# Editing an antibody Fv against ribosomal protein uL29

The target was large ribosomal subunit protein uL29 from a Gammaproteobacteria bacterium.

Target sequence: MSRKNVKERARSLQALRGKTRSELRDELAELRKEQFKLRMASASGQPARPDQHAKAAGKVARVKTVLNEMDRAQAAAGSK

Starting Fv, numbered sequentially along each chain: VH: DVQLQESGPSLVKPSQTLSLTCSVTGDSISKNPWSWIRKFPGNRLEYMGYVDSSGYTNYNPSLKSRISITRDTSKNQYYLDLNSVTTEDTATYYCANLQNFYWGQGTLVTVSA VL: DIVLTQSPATLSVTPGNSVSLSCRASQSIELALHWYQQKSHESPRLLIKYDDDLASGIPSRFRGRGRGTRFRLSINSVETEDFGMYFCQQAFLMPWTFGGGTKLEIK

This is the structural model for those sequences.
Amino acid sequence: MSRKNVKERARSLQALRGKTRSELRDELAELRKEQFKLRMASASGQPARPDQHAKAAGKVARVKTVLNEMDRAQAAAGSK
Amino acid sequence: DVQLQESGPSLVKPSQTLSLTCSVTGDSISKNPWSWIRKFPGNRLEYMGYVDSSGYTNYNPSLKSRISITRDTSKNQYYLDLNSVTTEDTATYYCANLQNFYWGQGTLVTVSA
Amino acid sequence: DIVLTQSPATLSVTPGNSVSLSCRASQSIELALHWYQQKSHESPRLLIKYDDDLASGIPSRFRGRGRGTRFRLSINSVETEDFGMYFCQQAFLMPWTFGGGTKLEIK
Repeated sequence: MSRKNVKERARSLQALRGKTRSELRDELAELRKEQFKLRMASASGQPARPDQHAKAAGKVARVKTVLNEMDRAQAAAGSK
Repeated sequence: DVQLQESGPSLVKPSQTLSLTCSVTGDSISKNPWSWIRKFPGNRLEYMGYVDSSGYTNYNPSLKSRISITRDTSKNQYYLDLNSVTTEDTATYYCANLQNFYWGQGTLVTVSA
Repeated sequence: DIVLTQSPATLSVTPGNSVSLSCRASQSIELALHWYQQKSHESPRLLIKYDDDLASGIPSRFRGRGRGTRFRLSINSVETEDFGMYFCQQAFLMPWTFGGGTKLEIK
């Protein structure tokens, strides 16, 4: 992975950590809609570029990473 | 021009609660997470935790049973409560916004009998 | 927790010479490393974010280089205003952690 792409991933994670749980859930829903549109375009003979599929999947993974961080922190706080 | 200013007592007795206020001017605490960080004698820095715009908190596990971070958006202030302090909690306490890299001036709190 | 080890603990330099400070992480943090300067009785000042992005208002004599577990901060032609403490901070995994610092002092 290129240095530019590694930095963009780090910046993306930092930006996501600035969001609330509700905002992250909304973003995940929008990303799932984007993934669906990409699959529909492929099925109708207008395939998206391969990097668009990879970019969408990467964003989903990062949102899930931050949501998992929040879930772990909540479990630790609640367990006392 | 964003400024963060810590305030509170400079001396706290063991077993008491250390309570600090961060007053923020030039930006709204209703956005982004807002953090507390402390620097011990000997220059060791420790990230303590944050509170976000929804009131969600994320604490360093080393402090989770003793720490509380809260906020009052009408005053544009957020707060640190650290319970059951010992002399090992003597440190300079900073408020910070690490999304934008804003730091307060820091306030020394000494825990001593 | 990710441990950041800074070396050397103290670095003595004559103004005009160049130096390099080391920060090593206990596991890969990719490029999620920030560098701060802290002078006596001041708050930390951001120098470099994400390994090599110079912060606003920071002189170009400061340069970051690294990836993964090994990072360096270079200061070309040290000026008298550069003496003080330098800390690295990882922003890869919560809780965020800091290195133990390097003191840059006049030789």

All structures and binding outcomes here were computed, not measured.

## H:serine 54 to aspartate, L:phenylalanine 92 to isoleucine, L:tryptophan 96 to tyrosine

On the heavy chain (H:), H:Ser54 rested against Thr20; unprefixed residues are the target's. On the light chain (L:), L:Phe92 hydrogen-bonded to Arg17 through its backbone, and L:Trp96 grazed Gln14 and Arg17.

The modelled interface improved, and this mutant became the incumbent, the design to beat. H:Asp54 added a hydrogen bond to Thr20, L:Ile92 kept the backbone bond, and L:Tyr96 settled against Arg17. Either new contact could have helped.

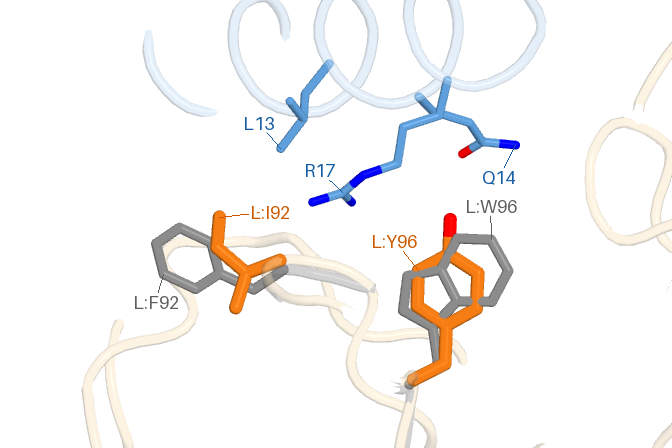
L:phenylalanine 92 to isoleucine and L:tryptophan 96 to tyrosine, with old side chains gray, new ones orange, and target Leu13, Gln14 and Arg17 blue. Dashes in these pictures mark polar contacts in a single prediction; the discussion ignores those that don't recur across predictions.

## L:glutamate 30 to isoleucine, L:tyrosine 50 to threonine, L:methionine 94 to glutamine

L:Glu30 touched Val6 and formed a salt bridge with Arg9. L:Tyr50 lay across helical Lys7, Ala10, Arg11 and Gln14, hydrogen-bonding to the last. L:Met94 leaned on Arg17 and Glu69.

A large predicted loss followed, and the mutant could not be placed reliably. Removing a charge pair and a broad aromatic surface together may have been too much.

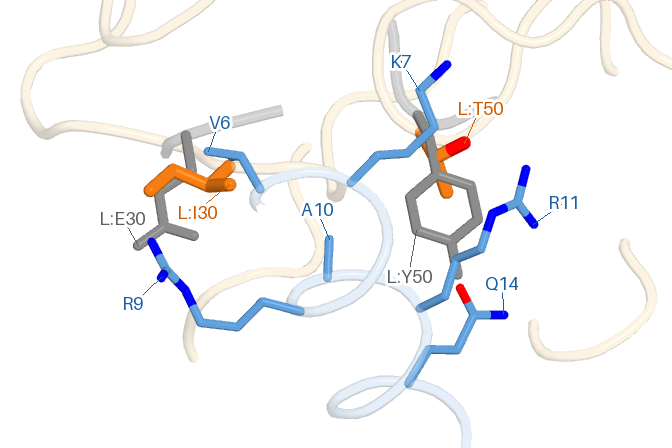
L:tyrosine 50 to threonine and L:glutamate 30 to isoleucine, laid onto the incumbent's pose near target Val6, Arg9 and Arg11.

## H:tyrosine 50 to phenylalanine, L:leucine 93 to alanine, L:tyrosine 96 to phenylalanine

H:Tyr50 brushed Met70, L:Leu93 skimmed Arg17 and Glu69, and L:Tyr96 pressed against Arg17.

This mutant was a far poorer predicted binder. H:Phe50 made no lasting contact, L:Ala93 and L:Phe96 only grazed the target, and hydrogen bonds from H:Leu98 and L:Tyr50 to Gln14 vanished. H:Ser53 gained one to Gly18, but the hold around Gln14 and Arg17 seemed looser.

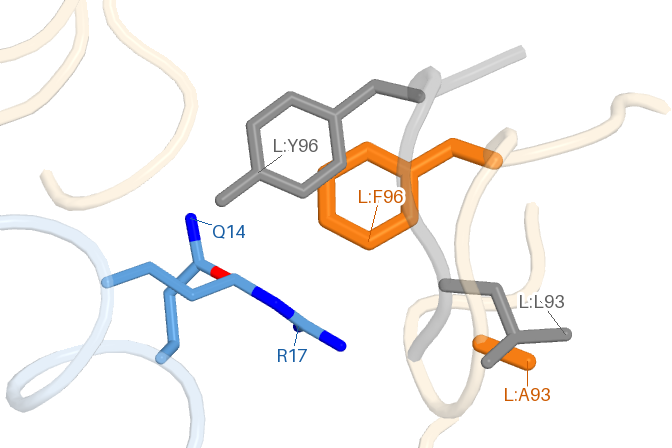
L:tyrosine 96 to phenylalanine and L:leucine 93 to alanine beside target Gln14 and Arg17.

## H:asparagine 58 to methionine, L:histidine 34 to lysine, L:methionine 94 to arginine

H:Asn58 sat against Ala73, L:His34 lightly touched Gln14, and L:Met94 met Arg17 and Glu69.

The modelled interface deteriorated sharply, leaving no trustworthy pose. New positive charges near Arg17 were a plausible but untested cause.

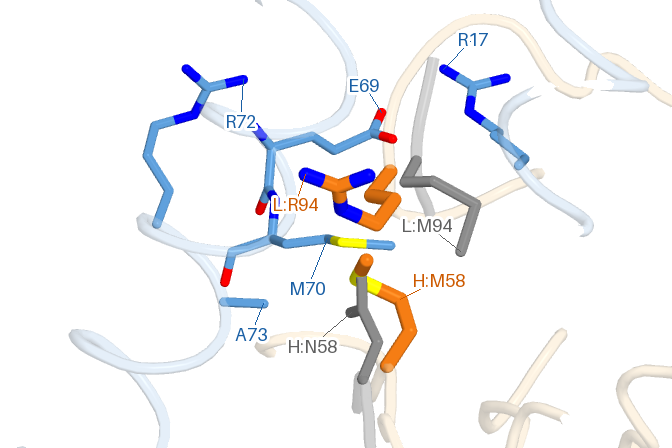
L:methionine 94 to arginine and H:asparagine 58 to methionine, laid onto the incumbent's pose near target Arg17, Glu69 and Ala73.

## H:proline 33 to alanine

H:Pro33, in the first heavy-chain loop, rested on Gly18.

Predicted binding hardly moved, so the incumbent stayed. Alanine only skimmed Arg17 and Gly18, and L:Tyr50 lost its hydrogen bond to Gln14. Neither that bond nor the proline ring appeared essential.

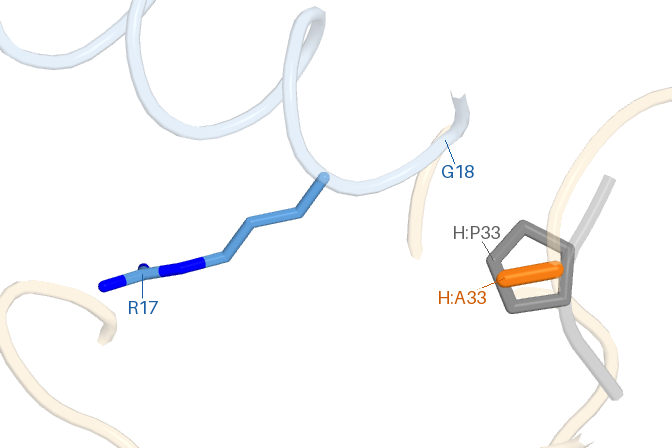
H:proline 33 to alanine beside target Arg17 and Gly18.

## L:leucine 93 to alanine

L:Leu93 made glancing contact with Arg17 and Glu69.

The mutant was level with the incumbent in predicted binding and was not kept. Alanine made the same faint contacts, suggesting that the earlier loss involving this edit depended on one or both tyrosine replacements.

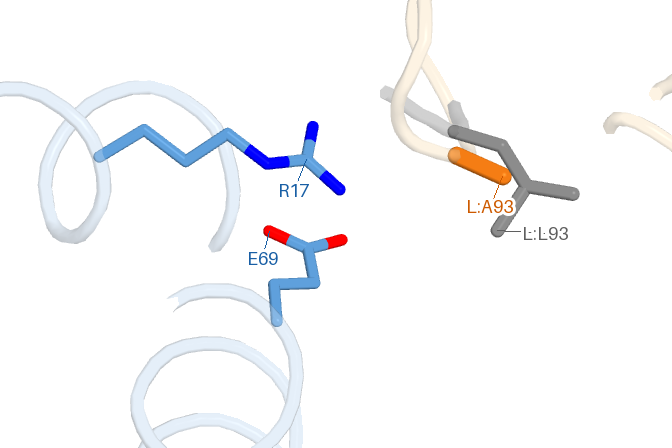
L:leucine 93 to alanine beside target Arg17 and Glu69.

## H:aspartate 52 to glutamate, L:leucine 31 to valine, L:tyrosine 96 to arginine

H:Asp52 just reached Thr20 and Arg21, L:Leu31 nestled against Arg3, Val6 and Lys7, and L:Tyr96 lay on Arg17.

The result was a large predicted loss, in a different pose. H:Glu52 hydrogen-bonded to the backbone of Arg21 and Ser22, and L:Arg96 to that of Gly18, while L:Val31 had no stable contact. The new bonds apparently could not replace the original packing.

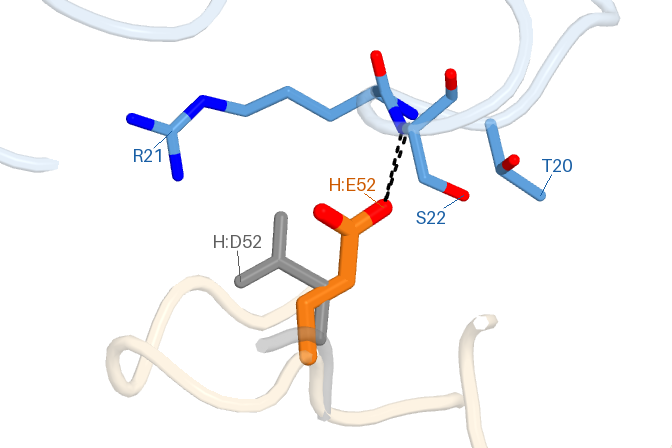
H:aspartate 52 to glutamate near target Thr20, Arg21 and Ser22, with the old binder laid onto the new pose.

## H:glutamine 99 to asparagine

H:Gln99, in the third heavy-chain loop, hydrogen-bonded to the backbone of Gln14 and touched Gly18.

The modelled interface deteriorated. Asparagine still bonded to Gln14, now through its own backbone too, but no longer lay against Gly18. Being one carbon shorter, it probably filled this space less well.

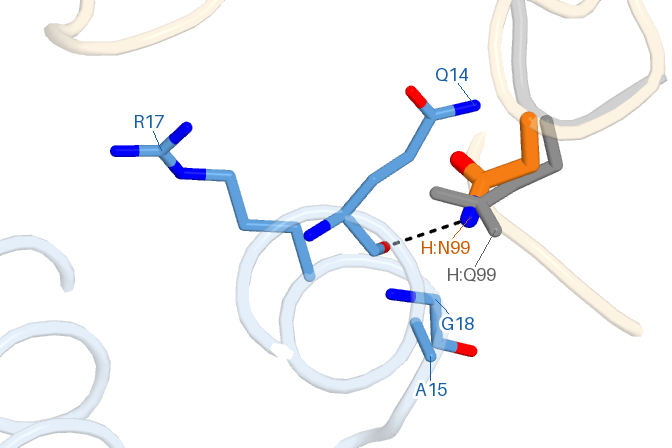
H:glutamine 99 to asparagine beside target Gln14 and Gly18.

## H:asparagine 32 to threonine, L:tyrosine 50 to serine, L:aspartate 53 to leucine

H:Asn32 grazed Gly18, L:Tyr50 covered the helix from Lys7 to Gln14, and L:Asp53 formed salt bridges with Lys7 and Arg11.

This was a much poorer predicted binder, with no dependable placement. Lys7 and Arg11 had lost both aromatic cover and an acidic partner, which may explain it.

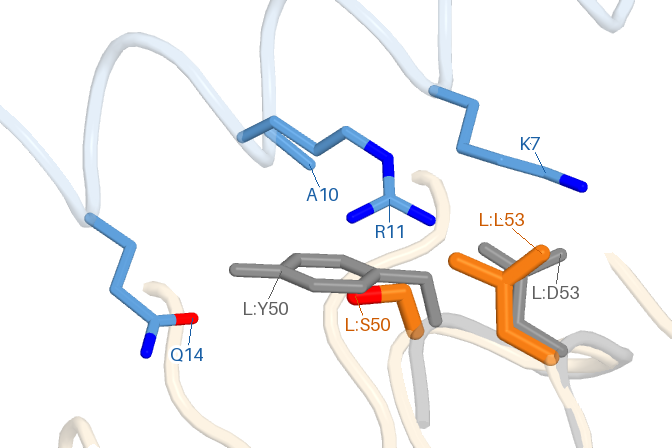
L:tyrosine 50 to serine and L:aspartate 53 to leucine, laid onto the incumbent's pose near target Lys7 and Arg11.

## L:isoleucine 92 to serine

L:Ile92 held Arg17 through a backbone hydrogen bond.

There was no clear predicted change, and the incumbent remained. Serine kept the bond, while L:Tyr96 replaced L:Tyr50 in hydrogen-bonding to Gln14. A main-chain contact would explain why phenylalanine, isoleucine and serine all served here.

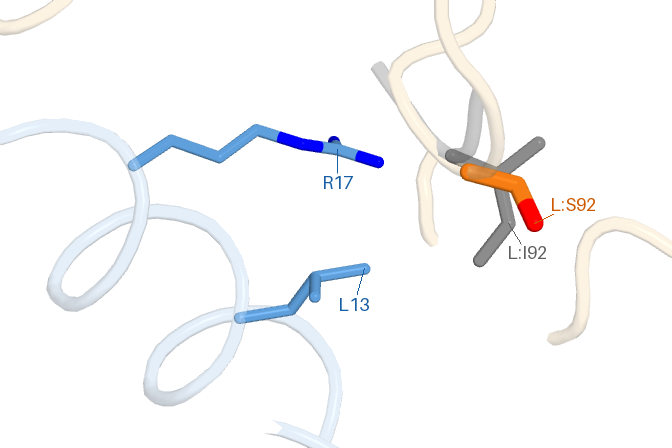
L:isoleucine 92 to serine beside target Leu13 and Arg17.

## H:aspartate 52 to serine, L:tyrosine 50 to glutamate, L:methionine 94 to lysine

H:Asp52 skimmed Thr20 and Arg21, L:Tyr50 spanned Lys7, Ala10, Arg11 and Gln14, and L:Met94 touched Arg17 and Glu69.

The modelled interface deteriorated badly. L:Glu50 gained a salt bridge to Arg11 but left Ala10 and Gln14, H:Ser52 had no consistent contact, and L:Lys94 brought positive charge close to Arg17. Repulsion and lost packing, including at Ala73 and Gly18, probably outweighed the new polar contacts.

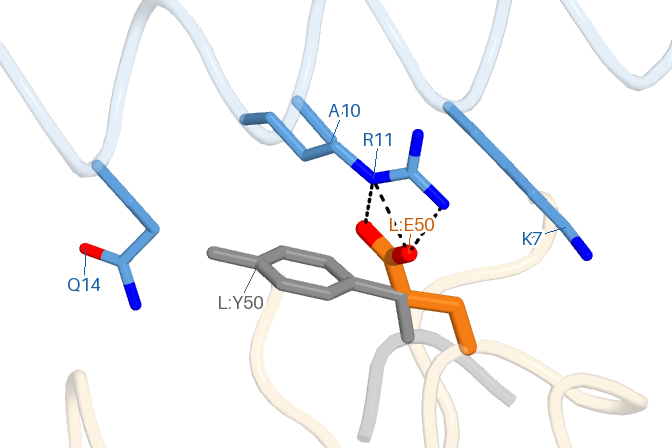
L:tyrosine 50 to glutamate beside target Lys7, Ala10, Arg11 and Gln14.

## H:tyrosine 50 to arginine

H:Tyr50 had only a slight contact with Met70.

Predicted binding was essentially unchanged, and the edit was not adopted. Arginine brushed Arg17, against which L:Met94 no longer rested. This position seemed peripheral, making L:tyrosine 96 to phenylalanine the likelier, though unproven, cause of that earlier mutant's loss.

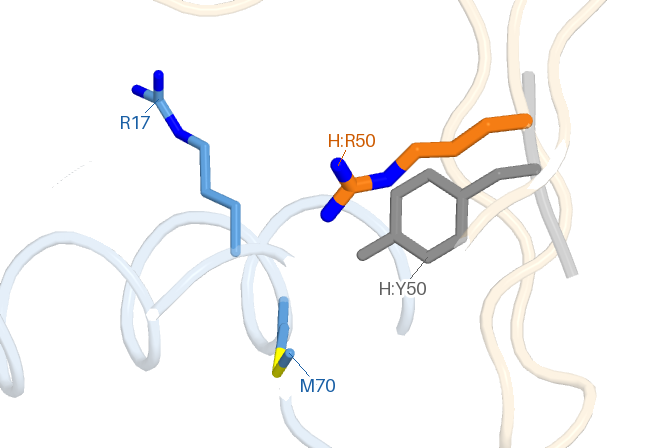
H:tyrosine 50 to arginine near target Arg17 and Met70.

## H:asparagine 32 to glycine, H:proline 33 to alanine, L:alanine 91 to serine

H:Asn32 grazed Gly18, H:Pro33 sat against it, and L:Ala91 hydrogen-bonded to Arg17 through its backbone.

A predicted gain made this mutant the incumbent. H:Gly32 formed a backbone-to-backbone hydrogen bond with Gly18, perhaps helped by a more flexible loop. L:Ser91 kept the Arg17 bond and nestled against Gln14, as did L:Tyr96 with a new hydrogen bond, while H:Leu98 and H:Gln99 lost their bonds there. The H:Ala33 edit had been neutral alone, so the gain probably needed at least one of the others.

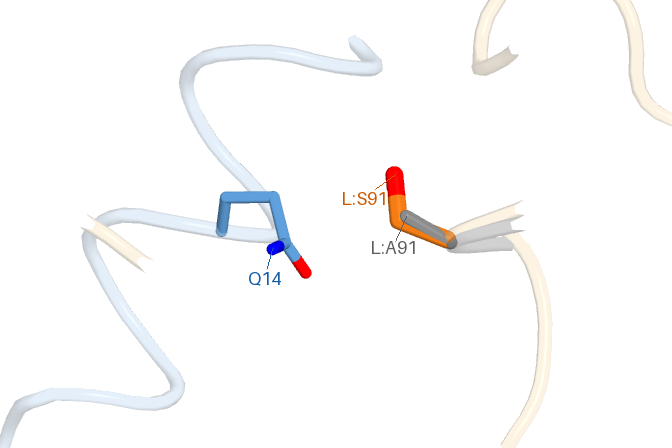
L:alanine 91 to serine beside target Gln14.

## L:tyrosine 50 to alanine, L:leucine 93 to valine, L:tyrosine 96 to tryptophan

L:Tyr50 still lay along the helix, L:Leu93 brushed Arg17, and L:Tyr96 contacted Arg17 and hydrogen-bonded to Gln14.

The predicted loss was large, and no convincing pose emerged. Every mutant that removed the ring at L:50 had fared similarly, although each carried other edits.

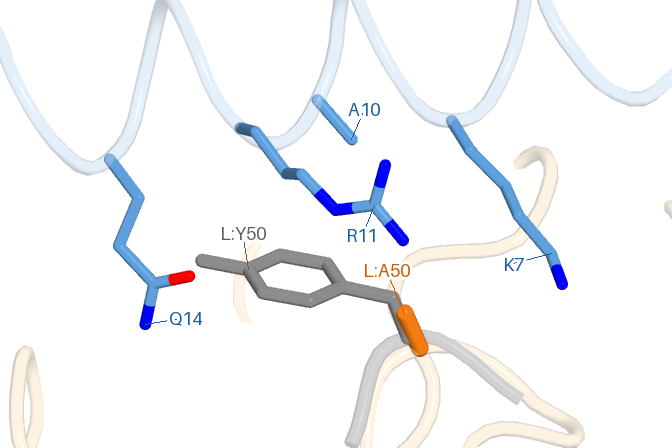
L:tyrosine 50 to alanine with target Lys7, Ala10, Arg11 and Gln14.

## H:aspartate 52 to leucine

H:Asp52 now made faint contacts with Lys19, Thr20 and Met70.

This mutant was a better predicted binder and took over as incumbent. Leucine settled on Gly18, and H:Gln99 regained its bond to the backbone of Gln14. Glycine leaves the main chain exposed, and a nonpolar side chain may have covered it better than a charged one with no firm partner.

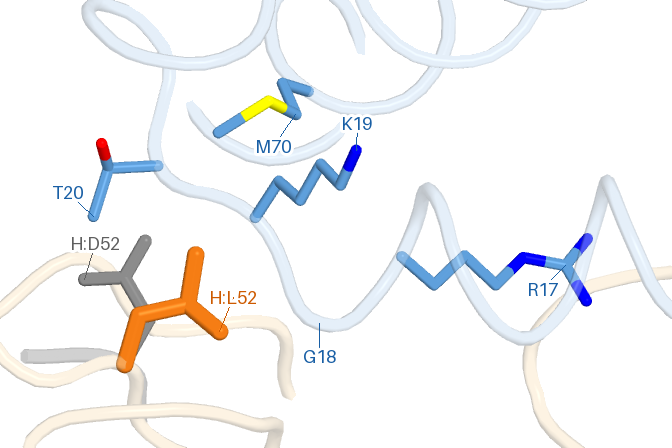
H:aspartate 52 to leucine near target Gly18, Lys19, Thr20 and Met70.

## L:tyrosine 50 to phenylalanine

L:Tyr50 lay against Lys7, Ala10, Arg11 and Gln14.

The modelled interface held steady, and the incumbent kept its place. Phenylalanine still covered Ala10 and Arg11, while H:Leu98 and L:Ser91 replaced L:Tyr96 in hydrogen-bonding to Gln14. The ring seemed to matter more than its hydroxyl.

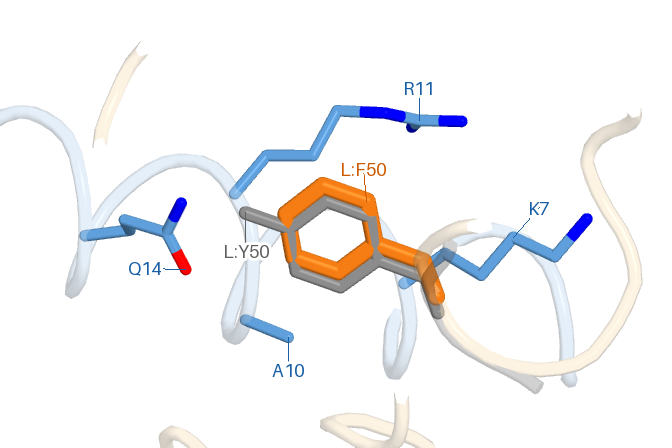
L:tyrosine 50 to phenylalanine beside target Lys7, Ala10, Arg11 and Gln14.

## The final design and what the predictions favor

The best design carried H:Gly32, H:Ala33, H:Leu52, H:Asp54, L:Ser91, L:Ile92 and L:Tyr96. It was a far better predicted binder than the start, with a confidently modelled interface.

Final Fv: VH: DVQLQESGPSLVKPSQTLSLTCSVTGDSISKGAWSWIRKFPGNRLEYMGYVLSDGYTNYNPSLKSRISITRDTSKNQYYLDLNSVTTEDTATYYCANLQNFYWGQGTLVTVSA VL: DIVLTQSPATLSVTPGNSVSLSCRASQSIELALHWYQQKSHESPRLLIKYDDDLASGIPSRFRGRGRGTRFRLSINSVETEDFGMYFCQQSILMPYTFGGGTKLEIK

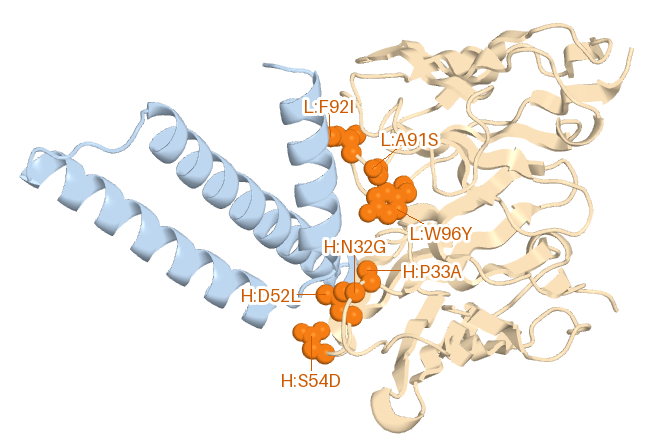
The final complex, with the target pale blue, the binder pale orange and changed side chains as orange spheres.

Along the target's first helix, the predictions favor acidic partners for basic side chains: L:Glu30 for Arg9, and L:Asp51, L:Asp52 and L:Asp53 for Arg3, Lys7 and Arg11. Beside them belong nonpolar L:Leu31 and an aromatic ring at L:50, though most of this patch was never tested by single edits.

Around Gln14 and Arg17, they favor tyrosine at L:96, glutamine at H:99, uncharged methionine at L:94, and backbone bonds from L:91 and L:92. Gly18 suits glycine at H:32 and leucine at H:52, with H:Asp54, H:Tyr56 and H:Asn58 extending the contact to Thr20, Met70 and Ala73. H:33, H:50, L:92 and L:93 tolerated substitution.

The predictions argue against shortening H:Gln99 and, on evidence from combined edits, against removing the L:50 ring, stripping the acidic partners, or placing positive charge at L:94 or L:96 beside Arg17.